The starting design was a 94-residue helical minibinder, rich in glutamate and lysine, that had no reliable placement on its target, a bacterial DUF5615 domain-containing protein. All structures and outcomes here came from prediction, and no affinity was measured.

Target sequence: MRFLADENLNNHIYRSLLLQRPGLDIVRVQDVGLSGKPDPEVLKWAVAENRILITHDVRTIPPLALEWMNENRPIPGIFLVEQDASLGQIILDLLLVVDASDQSEWDGLMYYLPL

Starting binder sequence: EEEKEEEDEEEEEEEFELFLELVKEFKKGIRELKEFQKRFIQEMKELMKEDDEDDDEIEDLFKKFIEEMKEFKKDLIESAKELRQALLKDNDEE

Predicted starting complex, target first:
Amino acid sequence: MRFLADENLNNHIYRSLLLQRPGLDIVRVQDVGLSGKPDPEVLKWAVAENRILITHDVRTIPPLALEWMNENRPIPGIFLVEQDASLGQIILDLLLVVDASDQSEWDGLMYYLPL
Amino acid sequence: EEEKEEEDEEEEEEEFELFLELVKEFKKGIRELKEFQKRFIQEMKELMKEDDEDDDEIEDLFKKFIEEMKEFKKDLIESAKELRQALLKDNDEE
């Protein structure tokens, strides 16, 4: 299962996921040369790399993703994290997703965390 | 002692079967979310043909769609909590 953590995602989530699942394939926007890039470019990169996007951009990403899917273009899943969400609950739910599901089951799905 | 060991093995089998059922329910919940979202996308195609392209309206419709799924989401949340408990229990044994 492959993830892209948006630049503004709390680094505690990123570090905790890797501590509990050291083999998890997660990269951050800032680590792949996308720092400061607009949301359409970040989403395009996530699609090209087949990575589930984890983002706080709950207002801008949904319209972009819907336009992408309306053109019959496949997208990986997208997890929308609200700014005031519990970090512990987000980490637990992401670990559940990793442990109890496959990436293809999230293809084309955009949904909020916590579940 | 032999009866106690047999009971422990039966409990382990029941716990594993419950875990598999929770995984199945979780995956079913994911598929049903995708079906609801597919229907939403079809409805959005009709709105976009009317040249009503306000991004705030699209975001509000998507949030409203998720709110309408709350009854269904309740079962997914319960499945997720039970699975998380089962996974933590297995990890503690190592």
């Amino acid at each position: 299962m492959r993830f892209l953590a948006d630049e503004n995602l709390n680094n505690h989530i990123y570090r905790s996921l890797l501590l509990q699942r050291p083999g998890l394939d997660i990269v951050r926007v800032q680590d792949v040369g996308l720092s400061g890039k607009p949301d359409p470019e970040v989403l395009k990169w996530a699609v090209a790399e087949n990575r589930i996007l984890i983002t706080h951009d709950v207002r801008t990403i949904p319209p972009l993703a819907l336009e992408w899917m309306n053109e019959n273009r496949p997208i990986p899943g997208i997890f929308l994290v609200e700014q005031d969400a519990s970090l512990g609950q987000i980490i637990l739910d992401l670990l559940l997703v990793v442990d109890a599901s496959d990436q293809s089951e999230w293809d084309g799905l955009m949904y909020y965390l916590p579940l | 002692e032999e009866e106690k060991e047999e009971e422990d093995e039966e409990e382990e089998e029941e716990e594993f079967e419950l875990f598999l059922e929770l995984v199945k329910e979780f995956k079913k919940g994911i598929r049903e979310l995708k079906e609801f979202q597919k229907r939403f996308i079809q409805e959005m195609k009709e709105l976009m043909k009317e040249d009503d392209e306000d991004d705030d309206e699209i975001e509000d419709l998507f949030k409203k769609f998720i709110e309408e799924m709350k009854e269904f989401k309740k079962d997914l949340i319960e499945s997720a909590k039970e699975l998380r408990q089962a996974l933590l229990k297995d990890n503690d044994e190592e």

## Variant 1: V23→Y and F26→Y

Two hydrophobic residues of binder helix 1, neither with assignable contacts, became tyrosine. With these mutations, binding was predicted to be about the same, so the start remained the working design. The variant did find a pose: Y23 lay against target A100, while Y26 met target L96 and A100 and hydrogen-bonded to S101.

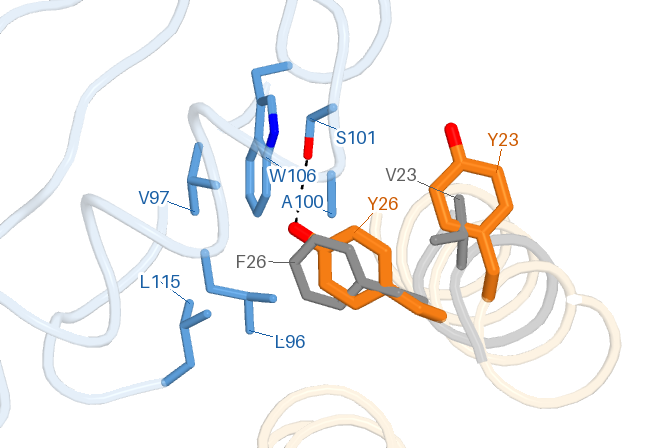
V23→Y and F26→Y near target L96, A100 and S101, with old side chains gray, new ones orange and target residues blue. Dashes in these pictures mark polar contacts in a single prediction; the text follows the consensus of the predictions, so the two can differ.

## Variant 2: F26→R and Q37→N

In helix 1, still without defined contacts, an aromatic ring gave way to a charge and an amide side chain was shortened. Against the working design, the pair lowered predicted affinity and was dropped. No dependable pose emerged, though losing a large hydrophobic side chain may have contributed.

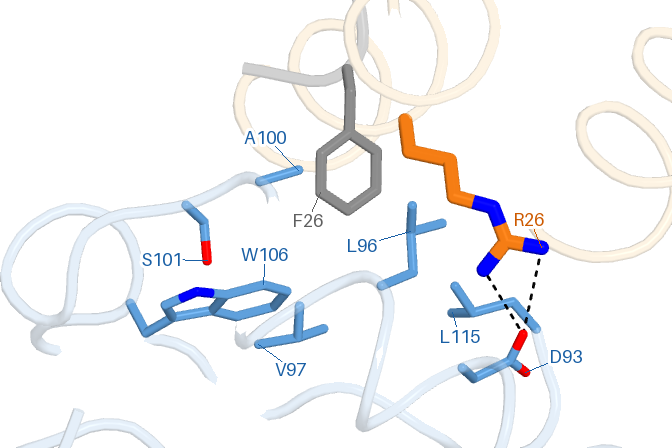
F26→R near target L96, V97, W106 and L115.

## Variant 3: I30→F and K45→T

Binder I30 was enlarged and K45 lost its charge; neither had an established partner. The modelled complex was likely looser than with the working design, and both mutations were discarded. The placement stayed uncertain, leaving no contacts to explain the result.

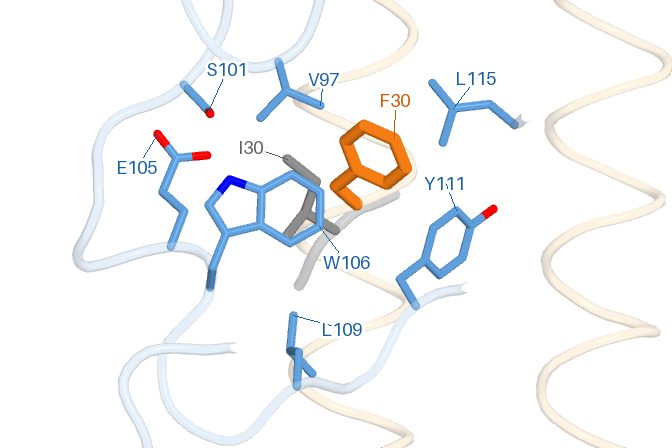
I30→F near target E105, W106 and L109.

## Variant 4: Q37→L and K73→Y

Q37 in helix 1 and K73 in helix 2, both without assigned contacts, became more hydrophobic. Carrying the pair, the binder was predicted to be impaired, and the working design stood. The variant lacked a trustworthy pose, and the two effects could not be separated.

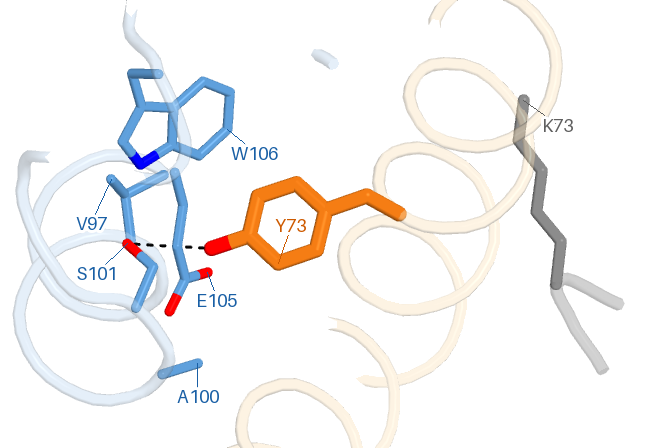
K73→Y near target V97, A100 and W106, with the old binder laid onto the new pose.

## Variant 5: K45→E

This mutation reversed the charge of binder K45, whose partners were undefined. The variant underperformed the working design in prediction and was set aside. It too failed to settle on the target; more negative charge on an already acidic binder may have been unhelpful.

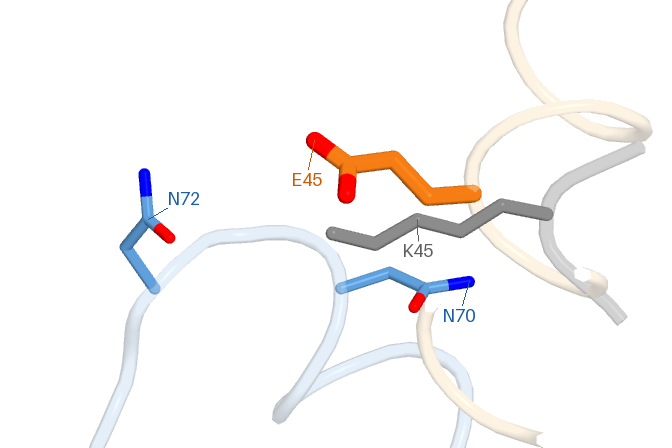
K45→E near target N70 and N72.

## Variant 6: K73→F

Binder K73, with no defined contacts, became phenylalanine. This change was predicted to improve binding, and the variant became the working design. The binder now had a defined pose, although F73 itself made no consistent target contact. The benefit may have been indirect, perhaps through packing between the binder's helices. Tyrosine here had accompanied a loss, but it bore an extra hydroxyl and came with Q37→L.

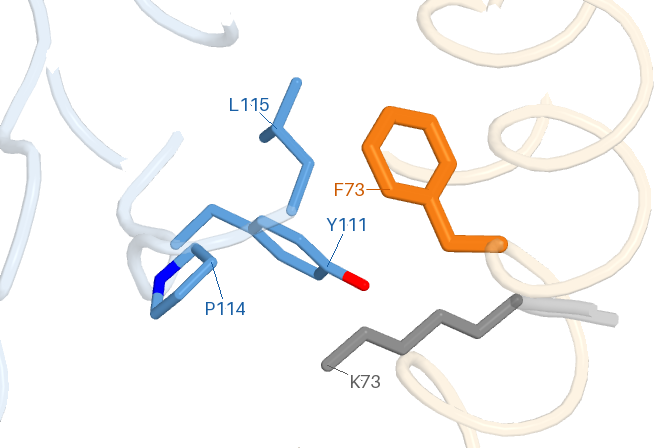
K73→F near target Y111, P114 and L115.

## Variant 7: K34→V and Q37→I

Binder K34 had hydrogen-bonded to the backbone of target S104 and E105. Q37 had done so at target G108 and M110 while resting on L109. Relative to the working design, the mutations sharply lowered predicted affinity and were rejected. The defined pose vanished, plausibly because branched hydrocarbon side chains could not replace those hydrogen bonds.

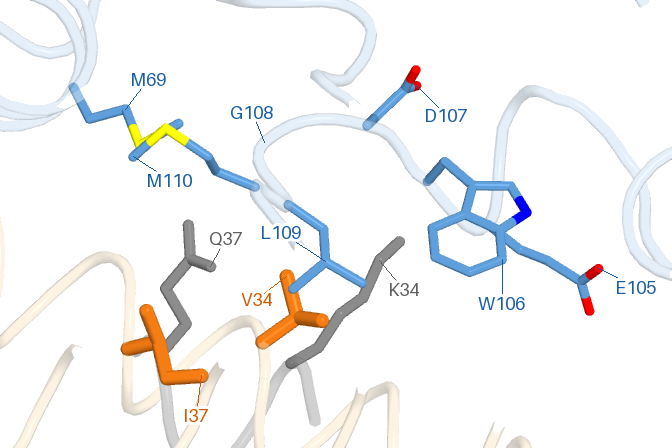
K34→V and Q37→I near target E105, G108, L109 and M110, with the variant laid onto the earlier design's pose.

## Variant 8: M44→F and M48→S

In helix 1, M44 had lacked a steady partner, while M48 had touched target E67 and N70. The modelled complex was likely no tighter or looser, so neither mutation was kept. F44 reached target L66 and N70, S48 lost contact, and binder K34 picked up target D107. The gains and losses may have cancelled.

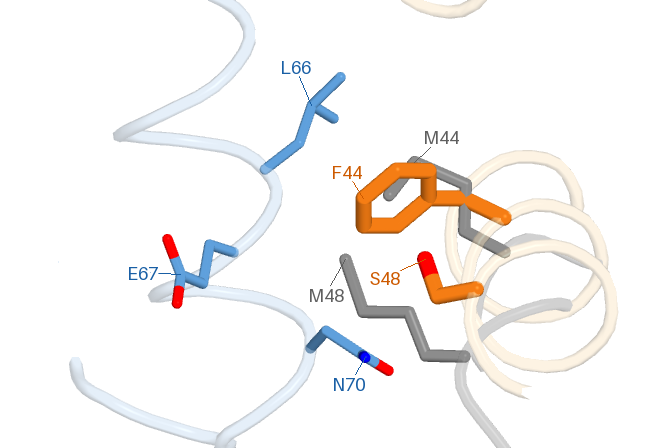
M44→F and M48→S near target L66, E67 and N70.

## Variant 9: L22→V and L33→K

In helix 1, L22 had rested on target L96, and L33 on target L109 and Y111. With both replaced, the binder was greatly impaired in predicted binding, and the variant was abandoned. It could no longer be placed reliably. A charge against hydrophobic target residues was a plausible cause, though shortening L22 could also have mattered.

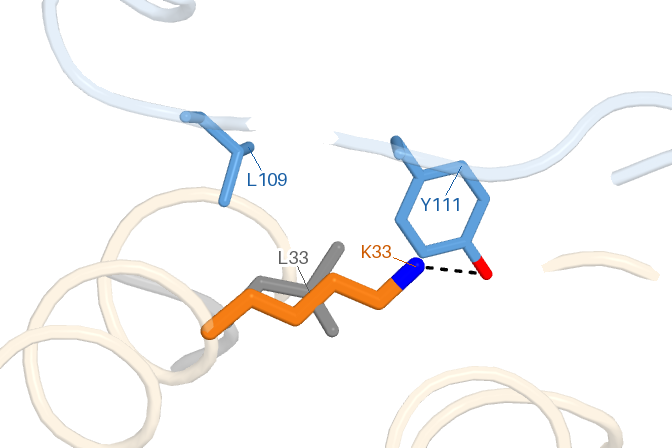
L33→K near target L109 and Y111.

## Variant 10: I66→M and R84→Y

In helix 2, I66 had contacted target Y112, and R84 had hydrogen-bonded to the backbone of target L92. The variant far outperformed the working design in prediction and replaced it.

M66 spanned target Y111 and Y112. Y84 lay against target L92, L95, L96 and D99, with hydrogen bonds to R21, D99 and the L95 backbone. Binder I58 and E59 also gained packing around target P63, while Q37 lost its bond to target G108. Tyrosine seemed well suited to a leucine patch with a polar rim, although M66 may have shared the credit.

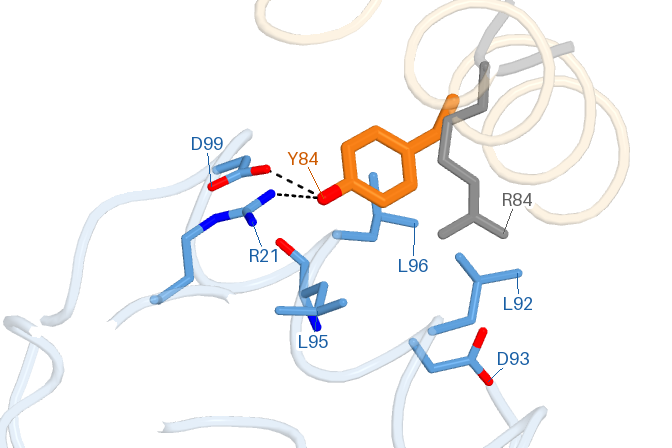
R84→Y near target R21, L92, L95, L96 and D99.

## Variant 11: Y84→K

Lysine replaced the tyrosine that covered those target leucines and bonded to R21 and D99. The swap was predicted to compromise binding, so Y84 stayed. K84 still touched target L95 and L96 and formed a salt bridge with D99, but it lost the hydrogen bonds and brought positive charge near target R21. Contacts also shifted elsewhere, with less packing on target P63. This single mutation suggested that a neutral ring with a hydroxyl fitted the site better than a cation.

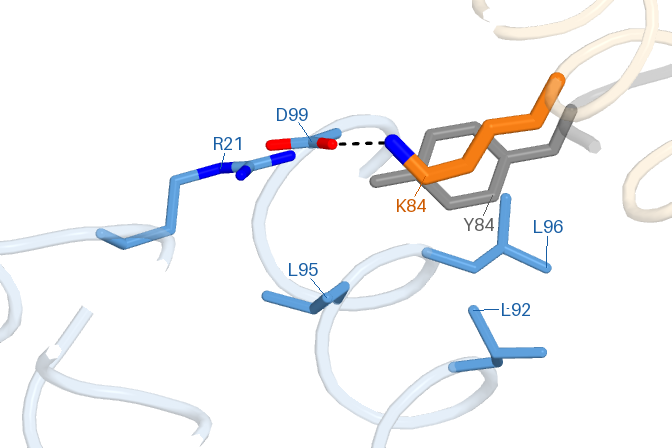
Y84→K near target R21, L95, L96 and D99.

## Variant 12: K27→H and I58→W

K27 in helix 1 had formed a salt bridge with target D102 and touched S101 and E105; I58 in helix 2 had met target P63. Compared with the working design, the pair reduced computed affinity and was not retained. H27 hydrogen-bonded to target E105 and the A100 backbone, and W58 covered target P63 and L66. These gains may have been outweighed by losing the salt bridge, the contacts of binder D55 and E59 with target P63, and the bond from binder K70 to target P114.

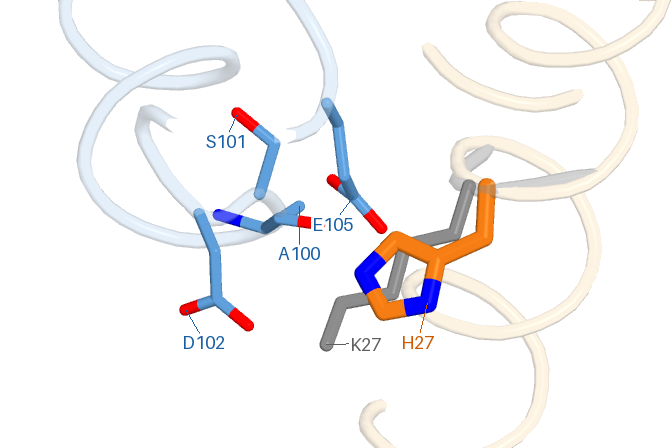
K27→H near target A100, S101, D102 and E105.

## Variant 13: D56→Q and Q85→L

In helix 2, D56 had paired with the charge of target R59, and Q85 had leaned on target L92. The predicted complex was about as tight as before, and the working design was unchanged. Q56 hydrogen-bonded to target R59 and L85 stayed on target L92, so keeping the same partners probably made both changes tolerable.

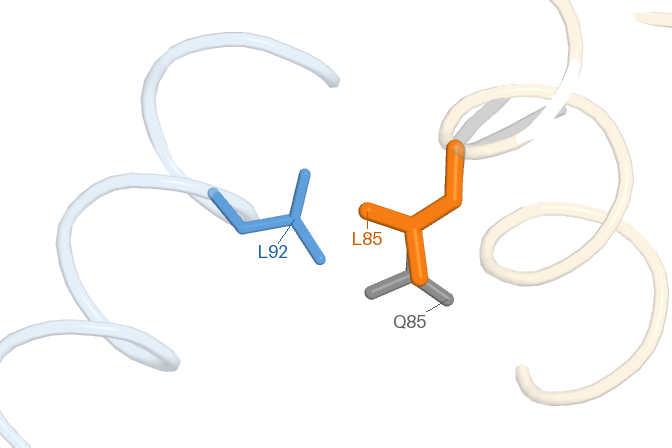
Q85→L beside target L92.

## Variant 14: I41→V, E59→L and K81→R

I41 in helix 1 had touched target L66 and M69. In helix 2, E59 had met target P63 and formed a salt bridge with R59, while K81 had paired with target D93 and bonded to the L115 backbone. Carrying all three mutations, the binder improved in predicted binding and became the working design.

V41 kept only target M69, L59 lay across target R59, P62 and P63, and R81 preserved the bridge to target D93 while trading L115 for Q89. Binder Q37 regained its bond to target G108, and F62 reached target L80. Leucine may have suited the nonpolar proline rings, but no variant isolated its effect.

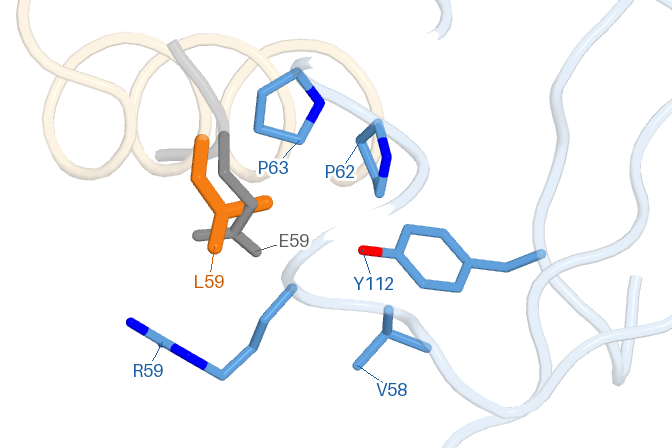
Binder E59→L near target R59, P62 and P63.

## Variant 15: K34→R and R81→Q

Binder K34 had bonded to the backbone of target S104, E105 and D107, and R81 had engaged target Q89 and D93. In prediction the variant performed like the working design and was not adopted. R34 held only target E105, Q81 hydrogen-bonded to target D93, and binder Q37 and Y84 lost some contacts. The thinner contacts did not explain the level result, though retaining hydrogen-bond donors may have sufficed.

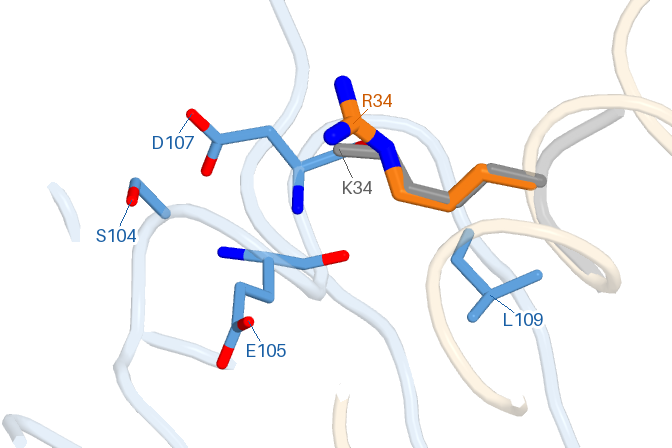
K34→R near target S104, E105, D107 and L109.

## Variant 16: F19→W and V41→I

Two helix 1 residues were enlarged: F19, which had touched target D99, and V41, which had touched target M69. Predicted binding was little affected, and neither mutation was carried forward. W19 added target A100 and I41 added target L66 and N70, while binder Q37 lost target M69. Extra bulk here apparently offered little.

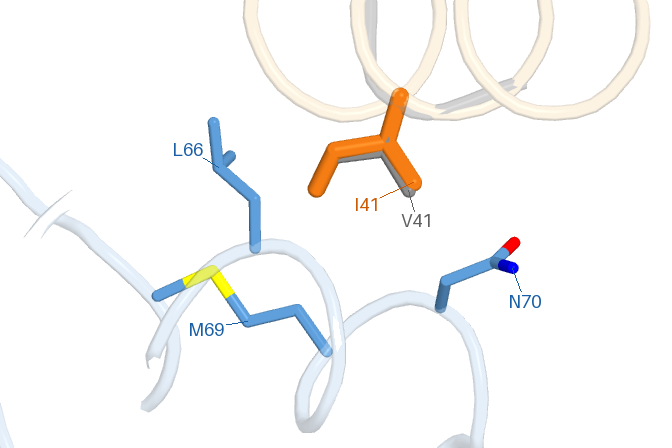
V41→I near target L66, M69 and N70.

## The final design

Variant 14 was the best overall, with a confidently modelled interface and far better predicted binding than the start. It carried I41→V, E59→L, I66→M, K73→F, K81→R and R84→Y.

Final binder sequence: EEEKEEEDEEEEEEEFELFLELVKEFKKGIRELKEFQKRFVQEMKELMKEDDEDDDEILDLFKKFMEEMKEFFKDLIESARELYQALLKDNDEE

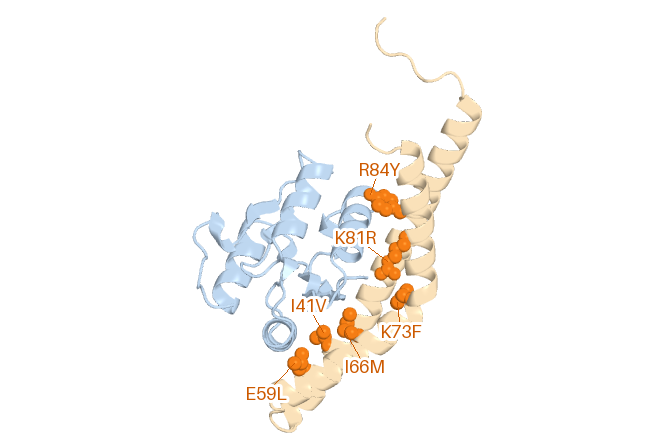
The whole final complex, with the target pale blue, the binder pale orange and side chains that differ from the start as orange spheres.

The predictions favored hydrophobic side chains from both binder helices. In helix 1, F26 sat among target L96, V97, W106 and L115, I30 met target W106, and L33 met target L109 and Y111. In helix 2, L59, F62 and M66 covered the target from P62 and P63 across to Y111 and Y112. Phenylalanine was preferred to lysine at binder position 73, despite making no steady contact.

Polar groups were favored where they had partners: tyrosine at binder position 84 between target R21 and D99, donors at 34 and 37 facing the target backbone, and probably lysine at 27 beside target D102. Binder positions 56, 81 and 85 tolerated substitutions that kept their main partners. The clearest change to avoid at the modelled interface was lysine at 84. Paired mutations also argued, less directly, against positive charge at 26 or 33 and against purely hydrophobic side chains at 34 and 37.